Recognition of a HIT family protein by a minibinder

The target was a histidine triad (HIT) family protein from Bacillales, possibly a single domain of it. The site comprised a strand rich in isoleucine, a neighbouring helix and loops bearing several histidines.

Target sequence: MQLEKASEKGVPLEGAGIIIPKIHRETIFDVTQEEWVATYDLLQAVKQHLDKLYEPDGYNLGWNCGEVAGQHIPHAHFHVLPRYEDELLAGKGIRYLFKGEQNKRTFRNTHNL

Starting binder, 66 residues: MTEEEVKEYSELALEFVKEGADPVYVADPKSPILAAEFRVKENGEIKVKEEGFSYIKEGDYYEIIN

Folding the sequences together gives this model.
């Protein structure tokens, strides 16, 4: 299995990682309030850690819920994605990939299905 | 963390590391500020330092080392 090393210095998404609950929950919609509070607290510590190591200029935070959203392991995982001003895509937010014309839904049927 | 918990967390984190997550942090309601950190080894293969498995203290984080 080939793995993409997103956390190495000088690579895309340097410092990117995930926070997961200890107990199996398929998505964030299944976590308990206590698990969310634990995740929130850990996020603060992770941010401090990443600030010290990489000095990112910003963050994207999010969950992929369901296969259509790119969830490949059915255990909730909270992506923590440091962002840097010297990225080619600096300034592009989490909606960037979804707004393109290429993401037009095919069920709308332009009479060529 | 107990030895049983370390094993459980390492096994869970390994699945994510195999899919390219590095690092993986585990949130535990009983210890919300304590985290286990898991990393992908050089060469792209996963070497869980638990056998493997590491628990590093860097600021507010711990890596468990066996």
């Amino acid at each position: 299995m080939q793995l993409e090393k997103a956390s190495e210095k000088g690579v895309p998404l340097e410092g990117a990682g995930i926070i997961i609950p200890k107990i199996h929950r398929e998505t964030i919609f299944d976590v308990t309030q206590e698990e969310w509070v634990a995740t929130y607290d850990l996020l603060q510590a992770v941010k401090q850690h990443l600030d010290k190591l990489y000095e990112p200029d910003g963050y994207n935070l999010g969950w992929n819920c369901g296969e259509v959203a790119g969830q490949h392991i059915p255990h909730a995982h909270f992506h923590v994605l440091p962002r840097y001003e010297d990225e080619l895509l600096a300034g592009k937010g989490i909606r960037y990939l979804f707004k393109g014309e290429q993401n037009k839904r095919t069920f709308r049927n332009t009479h060529n299905l | 963390m107990t030895e049983e918990e370390v094993k459980e967390y390492s096994e869970l984190a390994l699945e994510f590391v195999k899919e390219g997550a590095d690092p993986v942090y585990v949130a535990d309601p009983k210890s919300p500020i304590l985290a286990a950190e898991f990393r992908v080894k050089e060469n792209g293969e996963i070497k869980v330092k638990e056998e493997g498995f590491s628990y590093i203290k860097e600021g507010d984080y711990y890596e468990i080392i066996n």

All structures and binding outcomes described here came from computation, and none was measured. Each variant was made by mutating the best binder so far, the incumbent, and was compared with it.

1. Mutation of lysine 18 to arginine was predicted to leave binding about the same. The exchange kept a positive charge in the binder's first helix. Neither the starting design nor the variant could be placed reliably on the target, and the start remained the incumbent.

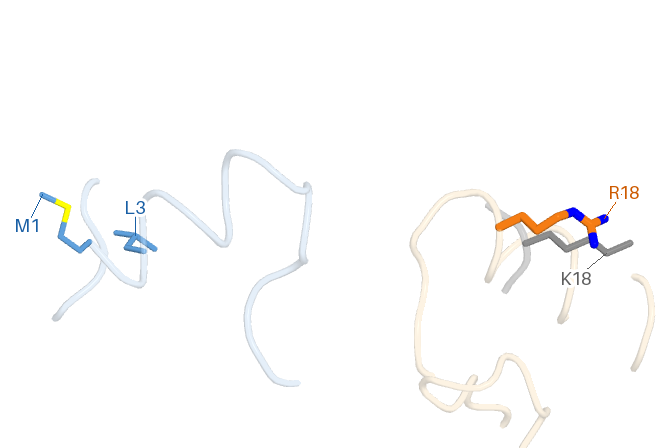
Lysine 18 to arginine near target Met1 and Leu3, with the old side chain gray, the new one orange and target residues blue, as in all close-ups. These views use one predicted model apiece and draw its polar contacts as dashes; the description keeps to bonds found in a majority of the models.

2. Glutamate 8 to arginine and glutamate 19 to lysine together made little difference to predicted binding. Both reversed charges in the first helix. Lys19 lay against target Ile73 and Arg8 found no consistent partner; neither was kept.

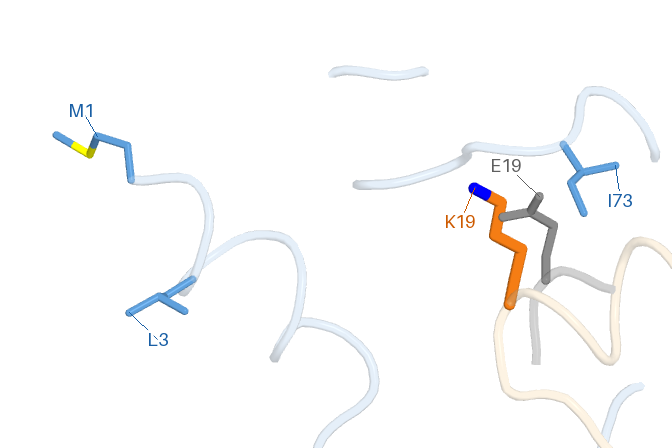
Glutamate 19 to lysine, with target Met1, Leu3 and Ile73.

3. With proline 32 changed to threonine and glutamate 42 to valine, the binder was predicted to bind much as before. Both positions lay in loops, and the binding mode remained too uncertain to assign contacts.

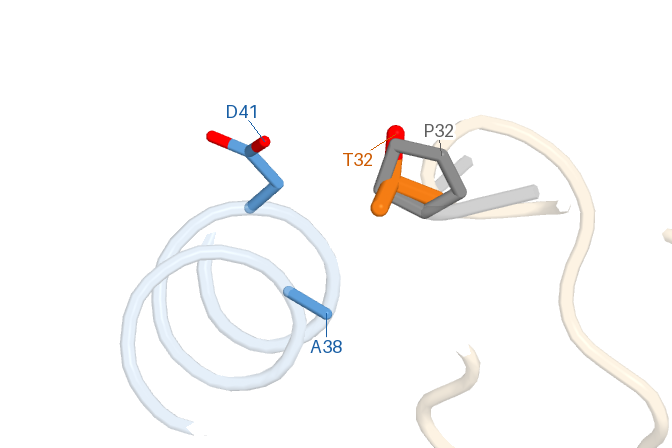
Proline 32 to threonine, with target Ala38 and Asp41.

4. Alanine 27, arginine 39 and tyrosine 61 were each changed to glutamine, with no appreciable effect on predicted binding. These mutations, in the first strand, the second strand and a loop respectively, again left the binder's placement unresolved.

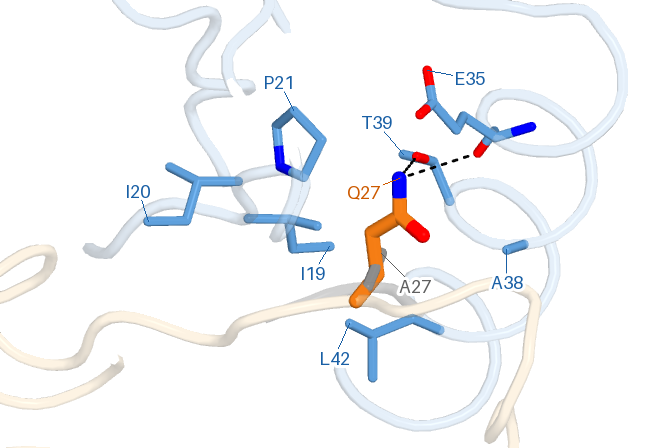
Alanine 27 to glutamine, with target residues including Ile19, Ile20, Ala38 and Leu42.

5. Proline 23 to alanine, with tyrosine 55 to phenylalanine, was predicted to strengthen binding, and this variant became the incumbent. Where no pose had been dependable, Ala23 in the first strand now formed a backbone hydrogen bond with target Ile18; Phe55, in a loop, had no lasting contact. Proline lacks an amide hydrogen, so its removal plausibly helped the two strands pair, although neither mutation was tested alone.

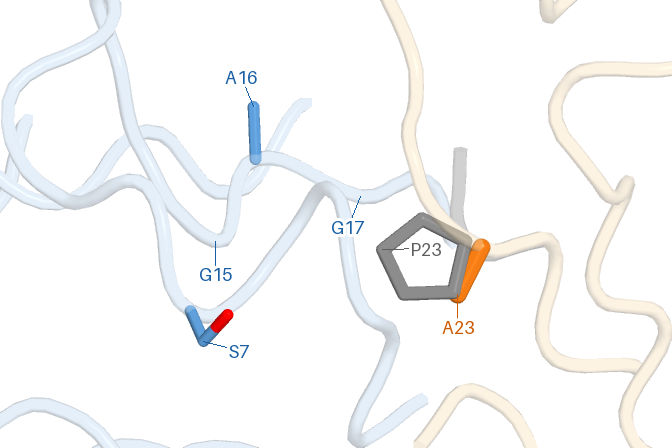
Proline 23 to alanine, with target Ser7, Gly15, Ala16 and Gly17.

6. Isoleucine 64 to glutamate left predicted binding essentially unchanged. This loop position, previously free of the target, now grazed target His49 and Lys52. The binder shifted, bringing its Tyr62 against target Ala45 and Gln48, but the mutation was not retained.

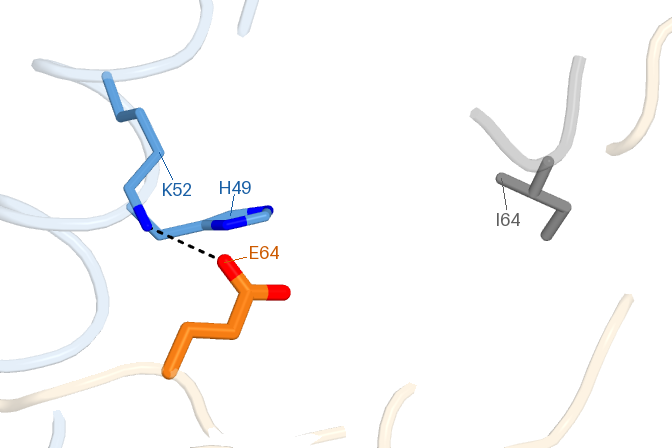
Isoleucine 64 to glutamate near target His49 and Lys52, with the old binder superposed on the new pose.

7. A variant changing aspartate 22 to glutamine was predicted to bind about equally well. This loop residue kept its hydrogen bonds to the backbone of target Gly15 and Ala16, and the longer side chain reached target Pro12 as the pose shifted. The incumbent stood.

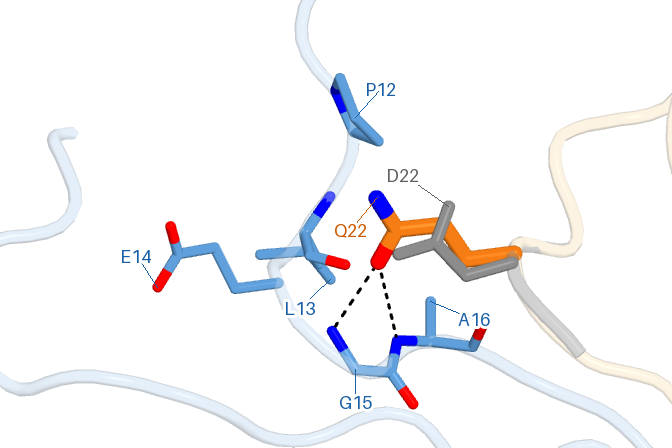
Aspartate 22 to glutamine, with the target loop from Pro12 to Ala16.

8. Aspartate 22 to glutamine, combined with lysine 57 to glutamine and tyrosine 62 to methionine, gave a variant predicted to bind better, and all three were carried forward. Gln22 behaved as in variant 7, while binder Phe55 gained contact with target Val46. Loop positions 57 and 62 had no regular contact before or after. Since Gln22 alone had been neutral, the gain appeared to need at least one of them, perhaps acting indirectly.

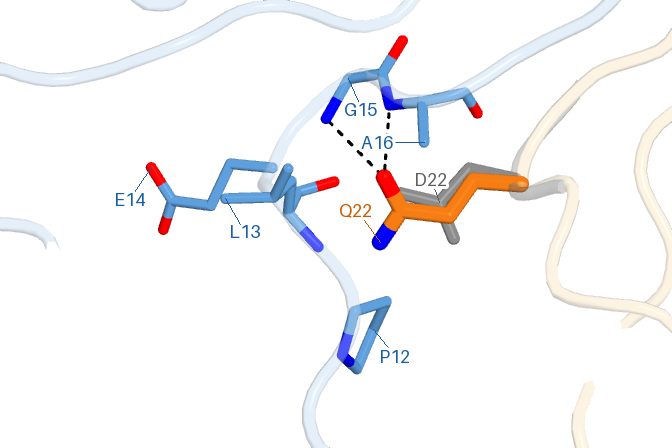
Aspartate 22 to glutamine in the triple variant, with target Pro12 to Ala16.

9. Tyrosine 9 to phenylalanine, valine 26 to isoleucine and phenylalanine 55 to alanine were jointly predicted to leave binding much the same, and were not kept. Phe9 lost the hydrogen bond to the backbone of target Lys22 but touched both that residue and target Ile20, as Ile26 did in place of valine. Ala55 gave up target Leu42, Ala45, Val46 and His49. Binder Phe53 took over the last three, suggesting that one aromatic ring could stand in for another.

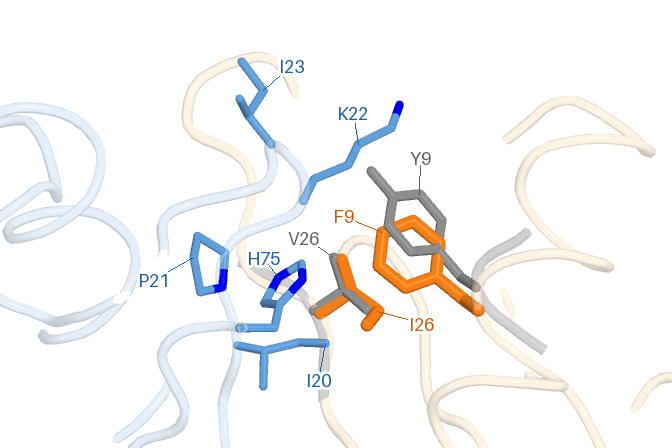
Tyrosine 9 to phenylalanine and valine 26 to isoleucine, with target Ile20 to Ile23 and His75.

10. Phenylalanine 16 to threonine, with alanine 23 to glutamine, was predicted to weaken binding greatly. From the first helix, Phe16 had covered target Ile18, Ile20, Ile73 and His77; the small, polar threonine only brushed Ile18 and His77. The salt bridge from binder Glu5 to target Lys22 also disappeared. Gln23 kept its backbone bond to target Ile18, making loss of the ring the likelier, though unproven, cause.

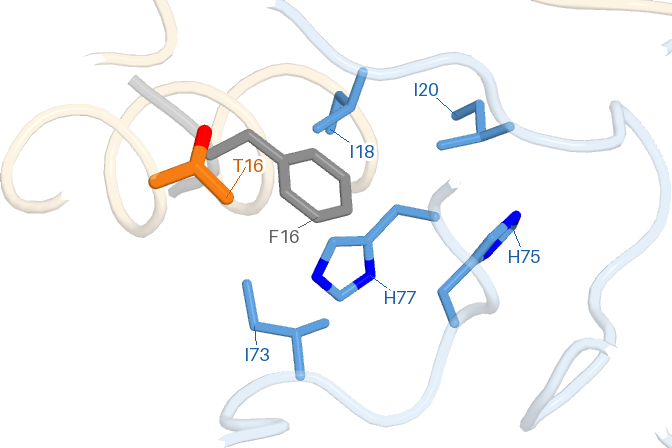
Phenylalanine 16 to threonine, with target Ile18, Ile20, Ile73, His75 and His77.

11. With valine 26 changed to tyrosine, the binder was predicted to bind far worse. The new strand residue still lay against target Ile20 and Lys22, but the pose moved, and binder Glu5 and Tyr9 lost their polar bonds to target Lys22. A position that had accommodated isoleucine was probably too confined for tyrosine.

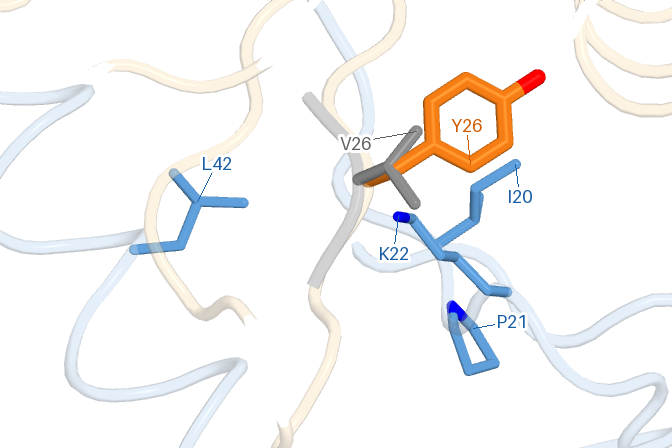
Valine 26 to tyrosine, with target Ile20, Pro21, Lys22 and Leu42.

12. Phenylalanine 16 to isoleucine and leucine 34 to isoleucine together were predicted to weaken binding. Ile16 held target Ile18 and Ile73 but lost Ile20 and His77. In a binder loop, Ile34 let go of target Leu42, as did binder Ala27. Both mutations remained hydrophobic, so side-chain shape seemed to matter at one position or both.

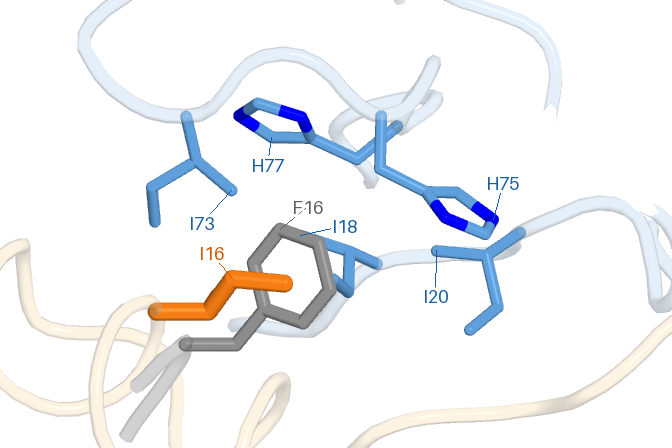
Phenylalanine 16 to isoleucine, with target Ile18, Ile20, Ile73, His75 and His77.

13. The variant changing glutamate 19 to threonine and aspartate 28 to tryptophan was predicted to bind much worse. The shorter Thr19 lost the hydrogen bond to target His72. Loop residue Trp28 still touched target Lys22 but, being uncharged, could not preserve the salt bridge. Either loss may have been costly.

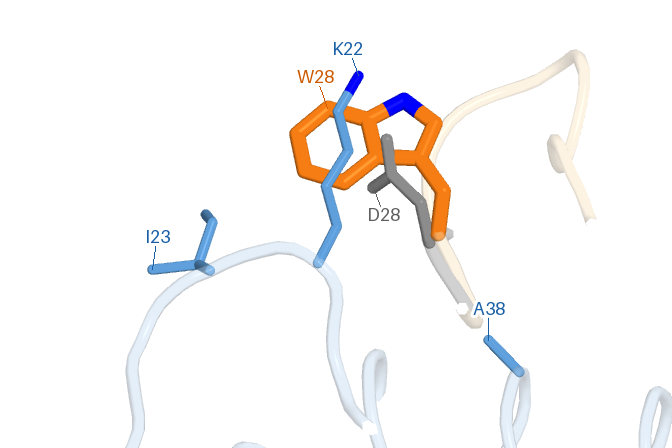
Aspartate 28 to tryptophan, with target Lys22, Ile23 and Ala38.

14. Glutamine 22 to aspartate, phenylalanine 55 to tyrosine and methionine 62 to tyrosine restored three starting residues and were predicted to weaken binding. Asp22 kept its hydrogen bonds but lost target Pro12, and position 62 stayed out of contact. Tyr55 merely skimmed target Ala45, abandoning Leu42, Val46 and His49. Its hydroxyl may have suited that largely nonpolar face poorly, but the effect was not isolated.

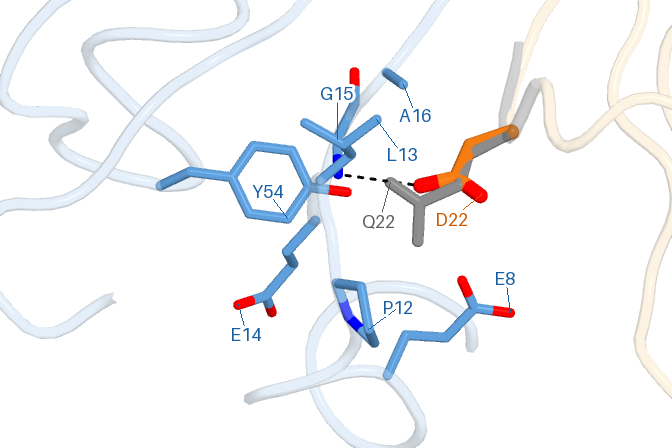
Glutamine 22 to aspartate, with target Glu8, Pro12 to Ala16 and Tyr54.

15. On mutation of proline 29 to alanine, the binder was predicted to bind worse. The loop proline had rested against Glu34, Glu35 and Ala38 of the target helix. Alanine lost Ala38, and binder Ala27 parted from target Leu42. The ring probably supplied both contact surface and rigidity.

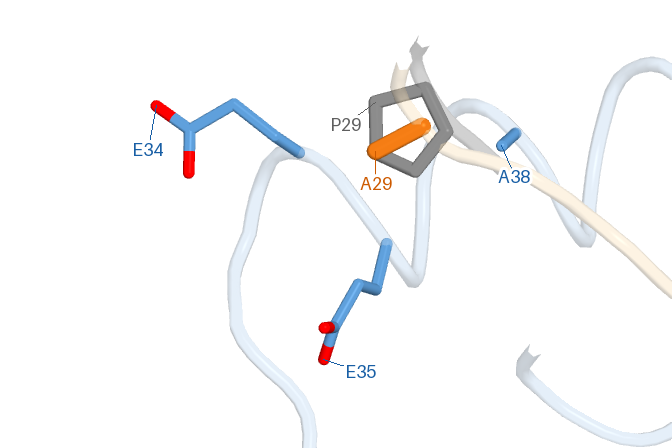
Proline 29 to alanine, with target Glu34, Glu35 and Ala38.

16. Tyrosine 9 to leucine was predicted to strengthen binding greatly, producing a new incumbent. The helix tyrosine had lain against target Lys22 and hydrogen-bonded to its backbone, whereas leucine only lightly touched it and target Ile20. Elsewhere, binder Met1 reached target Lys22, and binder Gln22 bonded to the backbone of target Leu13. The smaller side chain may have let the binder seat better, but the contacts did not fully explain so large a gain.

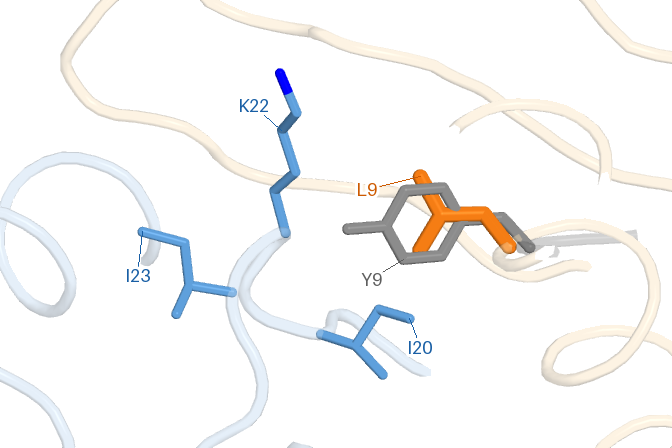
Tyrosine 9 to leucine, with target Ile20, Lys22 and Ile23.

17. Glutamate 15 to leucine, with serine 54 to phenylalanine, brought no clear change in predicted binding and was not adopted. Leu15, in the first helix, turned a glancing contact with target Ile73 into a fuller one. Loop position 54, formerly unengaged, hydrogen-bonded through its backbone to target His49. Binder Phe53 gained target Val46 and His49 while binder Phe55 lost target Ala45 and Val46, so gains and losses may have cancelled.

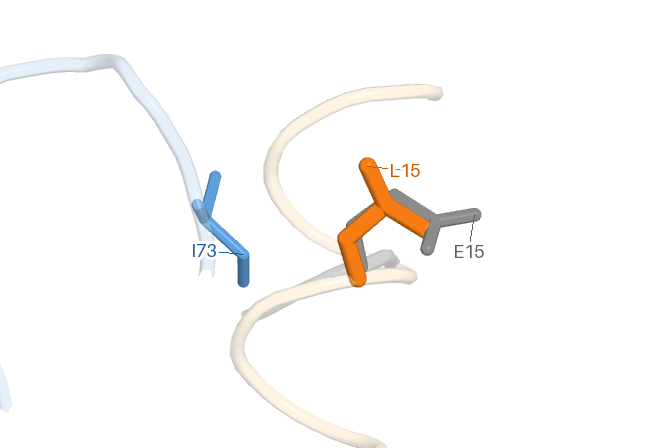
Glutamate 15 to leucine, with target Ile73.

18. Glutamate 51 to leucine, with serine 54 to phenylalanine, was predicted to weaken binding sharply. Neither loop position held the target before or after, yet binder Leu34 lost target Leu42, and binder Phe55 lost target Val46 and His49. Phe54 had been tolerated in variant 17, so Leu51 or the combination may have disturbed the loop.

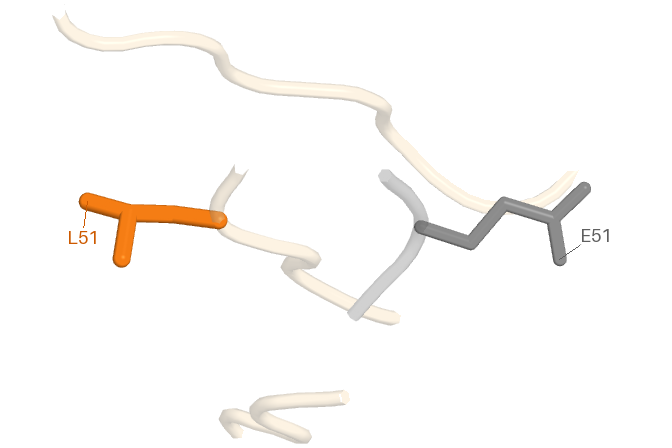
Glutamate 51 to leucine, with the old binder superposed on the new pose and no target residue near enough to show.

Variant 16 was the best design overall. It carried Leu9, Gln22, Ala23, Phe55, Gln57 and Met62, had a confidently modelled interface and was predicted to bind far better than the start.

Final binder: MTEEEVKELSELALEFVKEGAQAVYVADPKSPILAAEFRVKENGEIKVKEEGFSFIQEGDYMEIIN

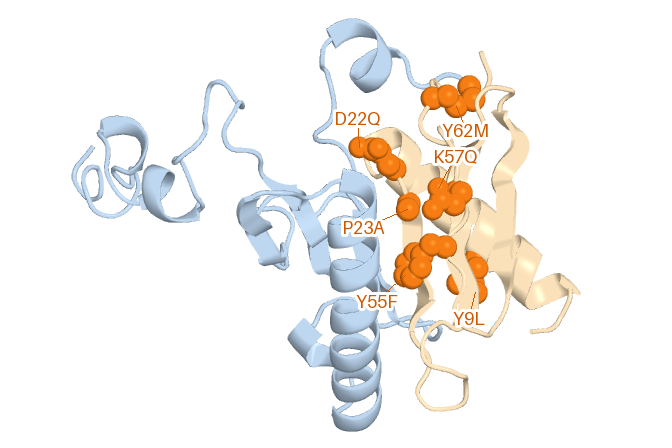
The final complex, with the target pale blue, the binder pale orange and side chains that differ from the start as orange spheres.

The predictions favored a binder that paired its backbone with the target's, using residues 22, 23, 25 and 27 against target Ala16, Ile18, Ile20 and Lys22. Nonpolar side chains flanked this pairing. Binder Phe16 covered target Ile18, Ile20, Ile73 and His77, while binder Tyr25, Pro29, Ile33, Leu34 and Phe55 lined the target helix from Glu34 to His49. Leucine was preferred to tyrosine at binder position 9, and a compact aliphatic residue suited position 26. At the margins, the favored design had acids at positions 5 and 28 for target Lys22, Glu19 for target His72, and Gln22 against the target loop around Gly15.

The predictions argued against a bulky ring at binder position 26 and against replacing Pro29 with alanine. Less certainly, because the mutations came in groups, they disfavored proline at 23, a smaller residue at 16, tyrosine at 55, removal of the acids at 19 and 28, and leucines or aromatics added together at loop positions 51 and 54.